# Tuning a minibinder against an actinomycete AMP-binding enzyme

The starting design is a 66-residue, four-helix minibinder that sits against loops and neighbouring helices of an AMP-binding enzyme from Actinomycetes. All structures and binding changes described here are computational predictions, not observations.

Target sequence: MDEVVSVSGQLVSLTEVRDTLLSHPFVAEADVCERADPRLGRSLAAAVVLGPGLTGDAALARDLLDAVREVLGGLARPRALGFVDRFAADLSPRARREALAVLLAGAGEEPLHLTWEQVIAAARP

Starting binder: MTAKEWLESVLRRYESDKRFFGSPDGEARYRSGDRALRERYRRFQRFARFERYDLRRIRRALRRLA

This is the structural model for those sequences.
């Protein structure tokens, strides 16, 4: 995926943000989307699936997002993160990102904990 | 798969990637490879960049799971 978005006038590669998240050893899968943001208008949000048996918390979420800032700069750092229990193939990658953008819209510093069923429910028909 | 098994598999994958991509020809191999090989190379490079932190995290977690 070579999707590029404009954040504050600078281009950010969603593929590079996702790959940075995937570099963390606890992360099994990752996705990145652009969402509506109450403070910034629009911002990036991330969703990660952790390896089996691993649990996410606010400290891990901060570490994941800060790794993006360190590698790609502050504009690339997502402003929200959700831990999702799994990703499945019954949504296309595009539909998944759209659903995640809805679920993570308005989310702040605390990570959300989401289920795949919630992602499906947020995906329109 | 358990958390311990997952973390051990991450270590094994990284060591395998290091051998595969760490030769003088590593970059050339990914350029001539398909999309999956290029994705594998990008994943290897990201882990290598954070190697010290990532290995510490894995080792600490494995001690807790022992």
């Amino acid at each position: 995926m070579d999707e590029v978005v404009s954040v504050s006038g600078q281009l950010v590669s969603l593929t590079e943000v996702r790959d940075t998240l995937l570099s963390h050893p606890f992360v099994a899968e990752a996705d990145v989307c652009e969402r509506a943001d109450p403070r910034l208008g629009r911002s990036l949000a991330a969703a990660v699936v952790l390896g089996p048996g691993l649990t996410g918390d606010a400290a891990l979420a901060r570490d994941l997002l800060d790794a993006v800032r360190e590698v790609l700069g502050g504009l690339a750092r997502p402003r929200a993160l959700g831990f999702v229990d799994r990703f499945a193939a019954d949504l296309s990658p595009r539909a998944r990102r759209e659903a995640l953008a809805v679920l993570l819209a308005g989310a702040g510093e605390e990570p959300l904990h989401l289920t795949w069923e919630q992602v499906i429910a947020a995906a329109r028909p | 798969m358990t958390a311990k098994e997952w973390l051990e598999s991450v270590l094994r994958r990284y060591e395998s990637d290091k051998r595969f991509f760490g030769s003088p020809d590593g970059e050339a191999r990914y350029r001539s490879g398909d999309r999956a090989l290029r994705e594998r190379y990008r994943r290897f490079q990201r882990f290598a960049r954070f190697e010290r932190y990532d290995l510490r995290r894995i080792r600490r977690a494995l001690r807790r799971l022992a």

Binder helices 1 and 4 meet over the target's His24–Pro25–Phe26 loop. Helix 1 also lies along the target's Gly51–Leu54 loop, while helix 3 presents arginines to target Asp19. The best design so far, the incumbent, is the parent of each new design.

## Arg35 to Glu, Glu39 to Asp

Once these swaps are made, the predicted interaction weakens. In helix 3, Arg35 only grazes target Met1, and Glu39 has no lasting partner. The variant cannot be placed reliably, and the old contacts do little to explain why.

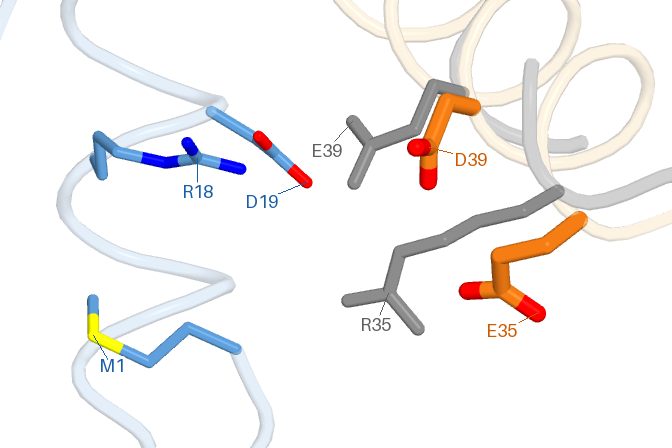
Arg35 to Glu and Glu39 to Asp, overlaid on the earlier pose, with old side chains gray, new ones orange and target Met1, Arg18 and Asp19 blue. These views use one predicted model apiece and draw its polar contacts as dashes; the text goes by what most predictions agree on, which may be fewer bonds.

## Glu39 to Gln, Arg57 to Pro

The computed effect is reduced target engagement, with an uncertain pose. Binder Arg57 hydrogen-bonds to target His24 and forms a salt bridge with target Asp63. Proline can do neither and may distort helix 4, although Gln39 could also contribute.

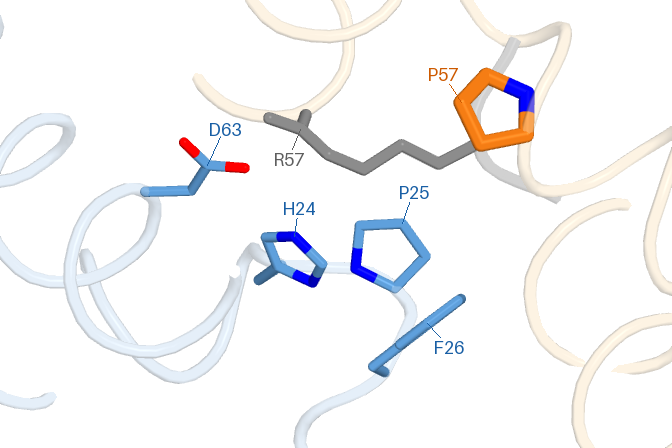
Arg57 to Pro beside target His24, Pro25, Phe26 and Asp63.

## Trp6 to Glu, Glu39 to Thr

Here the swaps sharply lower predicted binding, leaving no dependable pose. Binder Trp6 hydrogen-bonds to the backbone of target Pro25 and covers target Ala28, Gly51 and Pro52. A carboxylate probably suits this nonpolar patch poorly, though its effect is not isolated.

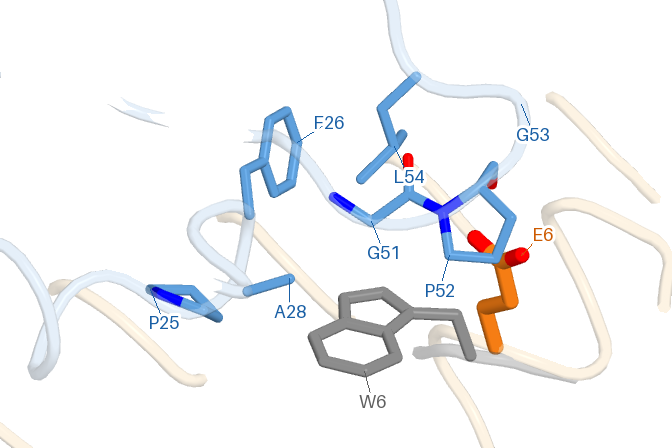
Trp6 to Glu, overlaid on the earlier pose, near target Pro25, Ala28, Gly51 and Pro52.

## Arg12 to Ala

With this swap, the modelled interaction is severely undermined and the binder's placement becomes doubtful. Arg12, in helix 1, makes no sustained target contact, so the interface does not explain the loss.

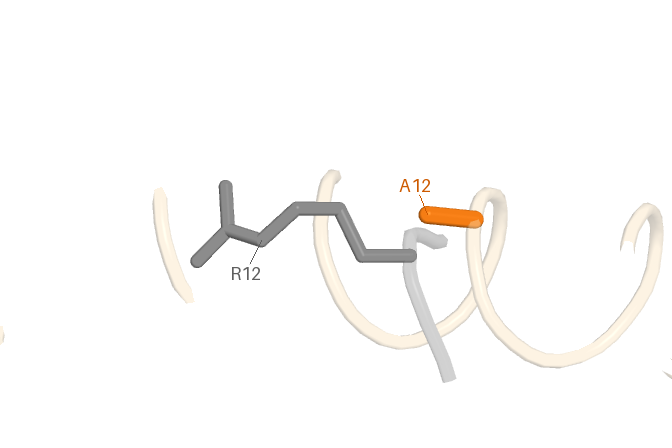
Arg12 to Ala, with no target residue near enough to draw.

## Val10 to Ile, Asp54 to Gly

Predicted engagement falls below the incumbent's, and no clear pose emerges. Both original residues rest on target Pro25. Isoleucine may crowd that ring, or glycine may loosen helix 4.

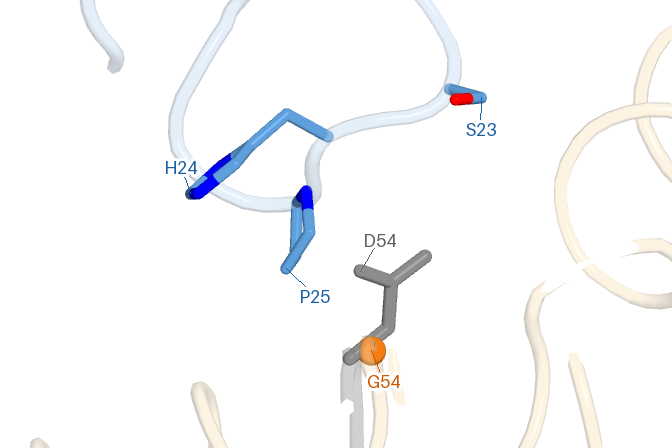
Asp54 to Gly beside target Ser23, His24 and Pro25.

## Val10 to Thr, Arg57 to Trp

This pair greatly lowers expected binding, and the pose is unresolved. Threonine adds polarity where valine meets target Pro25, while tryptophan replaces the salt bridge to target Asp63 with a ring that may be too bulky.

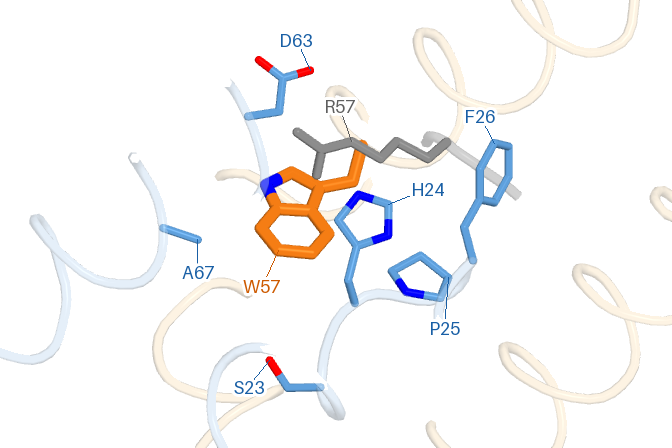
Arg57 to Trp beside target His24, Pro25, Phe26 and Asp63.

## Trp6 to Tyr, Arg57 to Ile

Once both swaps are made, the predicted interaction strengthens, and this design becomes the incumbent. Tyr6 keeps the packing against target Gly51 and Pro52 and reaches target Leu54, giving up target Ala28 and the hydrogen bond to Pro25. Ile57 forfeits arginine's polar bonds but lies across target His24, Pro25 and Phe26, whose rings plausibly favor a compact hydrocarbon.

Elsewhere, binder Arg46 gains a salt bridge to target Asp19 and contact with target Leu22, and binder Phe50 meets target Ser23. Binder Val10 and Arg49 lose their packing against target Pro25 and Val71, respectively. Neither swap can take sole credit.

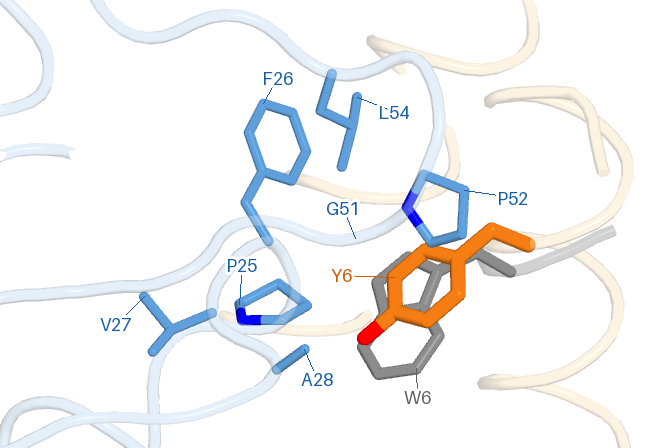
Trp6 to Tyr near target Pro25, Ala28, Gly51, Pro52 and Leu54.

## Val10 to Asp, Arg46 to Tyr

Modelled engagement drops far below the incumbent's, without a trustworthy pose. Tyrosine cannot reproduce Arg46's salt bridge to target Asp19, and aspartate brings charge to where valine brushes target Pro25. Either could be costly.

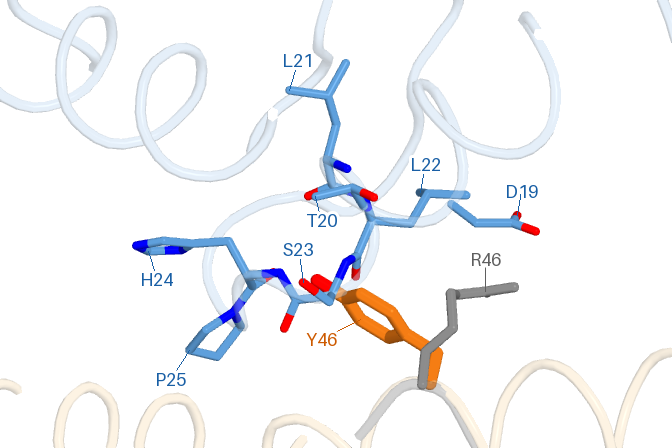
Arg46 to Tyr, overlaid on the earlier pose, near target Asp19, Leu22 and Ser23.

## Met1 to Asn, Leu7 to Arg

Here the swaps lower predicted binding steeply, and placement is uncertain. Binder Met1 leans on target Pro52, and binder Leu7 on target Phe26 and Leu54. Polar replacements probably sacrifice this hydrophobic packing.

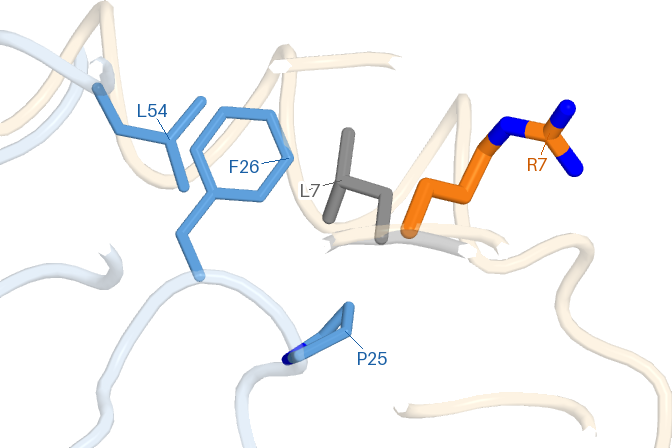
Leu7 to Arg, overlaid on the earlier pose, near target Pro25, Phe26 and Leu54.

## Asp54 to Asn

With this swap, the computed interaction is greatly strengthened, and Asn54 joins the incumbent. Like aspartate, it rests against target Pro25, but it adds a hydrogen bond to the backbone of target Ser23. The two side chains have similar shapes, yet the amide can donate a hydrogen bond to a backbone carbonyl, which a carboxylate cannot. That bond, perhaps helped by removing a charge from the interface, is the likely source of the gain.

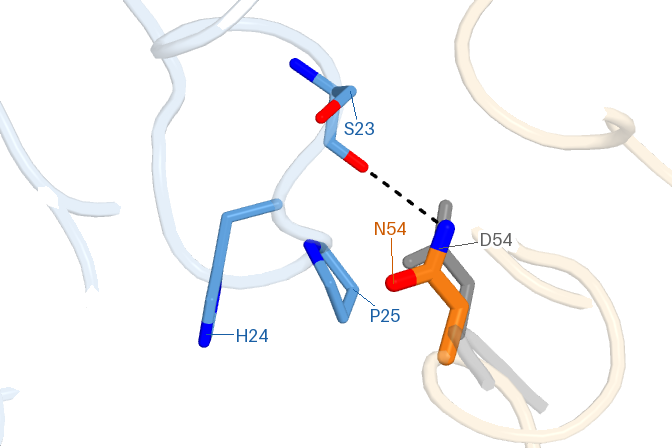
Asp54 to Asn beside target Ser23, His24 and Pro25.

## Thr2 to Tyr, Ile57 to Lys

The predicted effect is much reduced engagement. Binder position 2 skims target Pro52 before and after, and Lys57 retains isoleucine's partners, while binder Arg46 loses target Leu22. These modest changes hardly explain the drop, although holding a charge against the target's rings may be unfavorable.

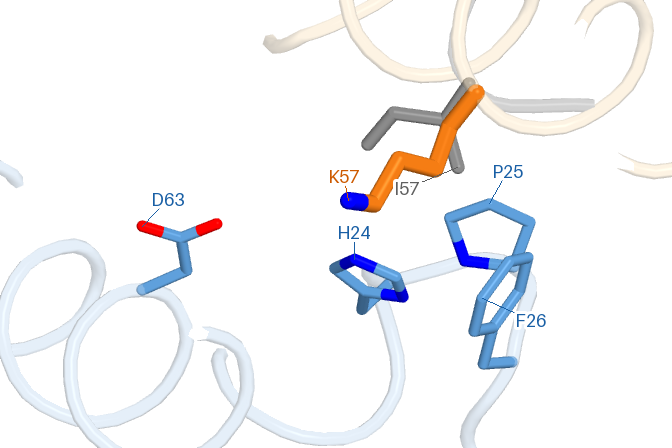
Ile57 to Lys beside target His24, Pro25, Phe26 and Asp63.

## Ala3 to Leu, Ile57 to His

These swaps strongly lower modelled binding and leave the pose in doubt. Binder Ala3 nestles against target Gly53 and Leu54, its backbone hydrogen-bonded to that of target Pro52. Leucine may obstruct this close approach, and histidine may cover the target's His24–Phe26 loop less well than isoleucine.

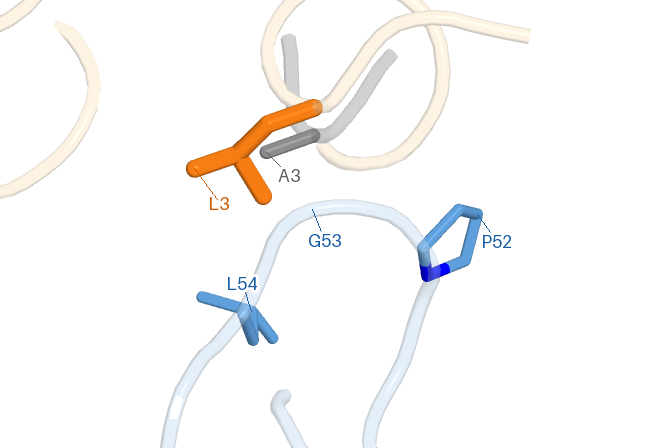
Ala3 to Leu beside target Pro52, Gly53 and Leu54.

## Gln45 to Arg, Tyr53 to Lys

Once these swaps are made, the predicted interaction strengthens, and both are carried forward. Binder position 45 has no persistent partner in either form. Tyr53 grazes target His24, whereas Lys53 grazes target Ala67 and Glu70. Added positive charge may complement this acidic surface, but such faint contacts establish no cause.

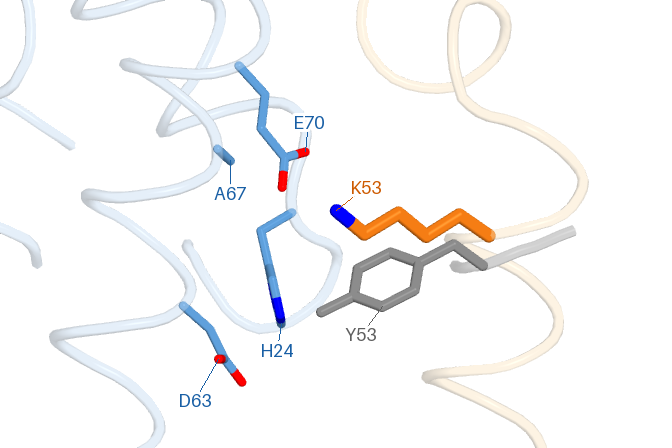
Tyr53 to Lys near target His24, Asp63, Ala67 and Glu70.

## Ile58 to Leu

Expected engagement is comparable to the incumbent's, so Ile58 stays. Both isomers press against target Pro25 from helix 4, suggesting that branching matters little here.

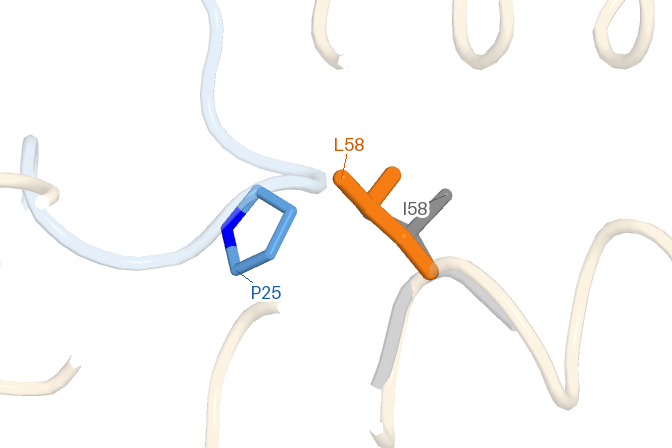
Ile58 to Leu beside target Pro25.

## Ala3 to Arg, Tyr6 to Phe

Here the pair lowers predicted binding. Arg3 hydrogen-bonds to the backbone of target Gly53, but alanine's backbone bond to target Pro52 disappears. Phe6 keeps tyrosine's partners. Binder Leu7 loses target Leu54, while binder Arg49 regains target Val71. Helix 1 may be seated less snugly, through either swap.

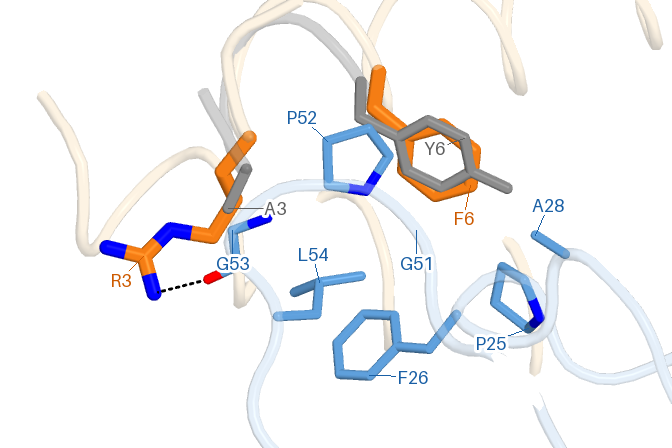
Ala3 to Arg and Tyr6 to Phe near target Gly51, Pro52, Gly53 and Leu54.

## Asp25 to Glu, Arg64 to Ala

With these swaps, the computed interaction is essentially preserved, and neither is kept. The binder positions, in helices 2 and 4, hold no lasting target contact before or after.

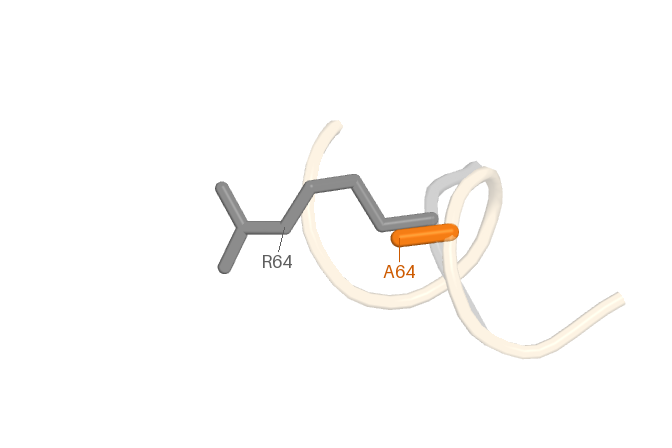
Arg64 to Ala, with no target residue near enough to draw.

## Ala36 to Glu, Ala66 to Ser

Predicted engagement roughly matches that of the incumbent, which is retained. Neither binder position, in helix 3 or at the C terminus, consistently touches the target in either form.

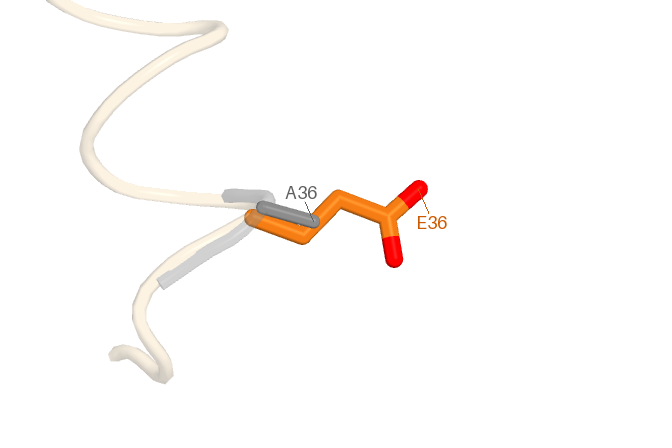
Ala36 to Glu, with no target residue near enough to draw.

## The combined swaps and what the target wants

The best design carries Trp6 to Tyr, Gln45 to Arg, Tyr53 to Lys, Asp54 to Asn and Arg57 to Ile. It is predicted to bind far better than the start, with a confidently modelled interface.

Final binder: MTAKEYLESVLRRYESDKRFFGSPDGEARYRSGDRALRERYRRFRRFARFERKNLRIIRRALRRLA

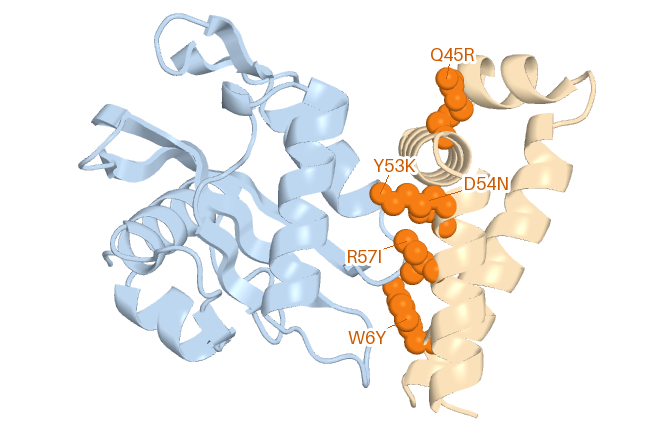
The final complex, with the target pale blue, the binder pale orange and side chains that differ from the start as orange spheres.

Around target Ser23–Phe26, the predictions favor a neutral hydrogen-bond donor at binder position 54, the clearest single gain. They also favor aliphatic side chains at binder positions 7, 57 and 58, with Ala61 completing the contact. Along target Gly51–Leu54, they favor the binder's small Ala3 and aromatic Tyr6, beside nonpolar Met1. Binder Arg42 and Arg46 pair with target Asp19 despite nearby target Arg18, and binder Phe50 covers target Ser23 and Val71.

Mostly on the evidence of paired swaps, the predictions discourage bulk at binder position 3, charge at 6, 7, 10 or 57, ring side chains at 57, and loss of Arg46. They also favor keeping binder Arg12, even though it has no lasting contact with the target.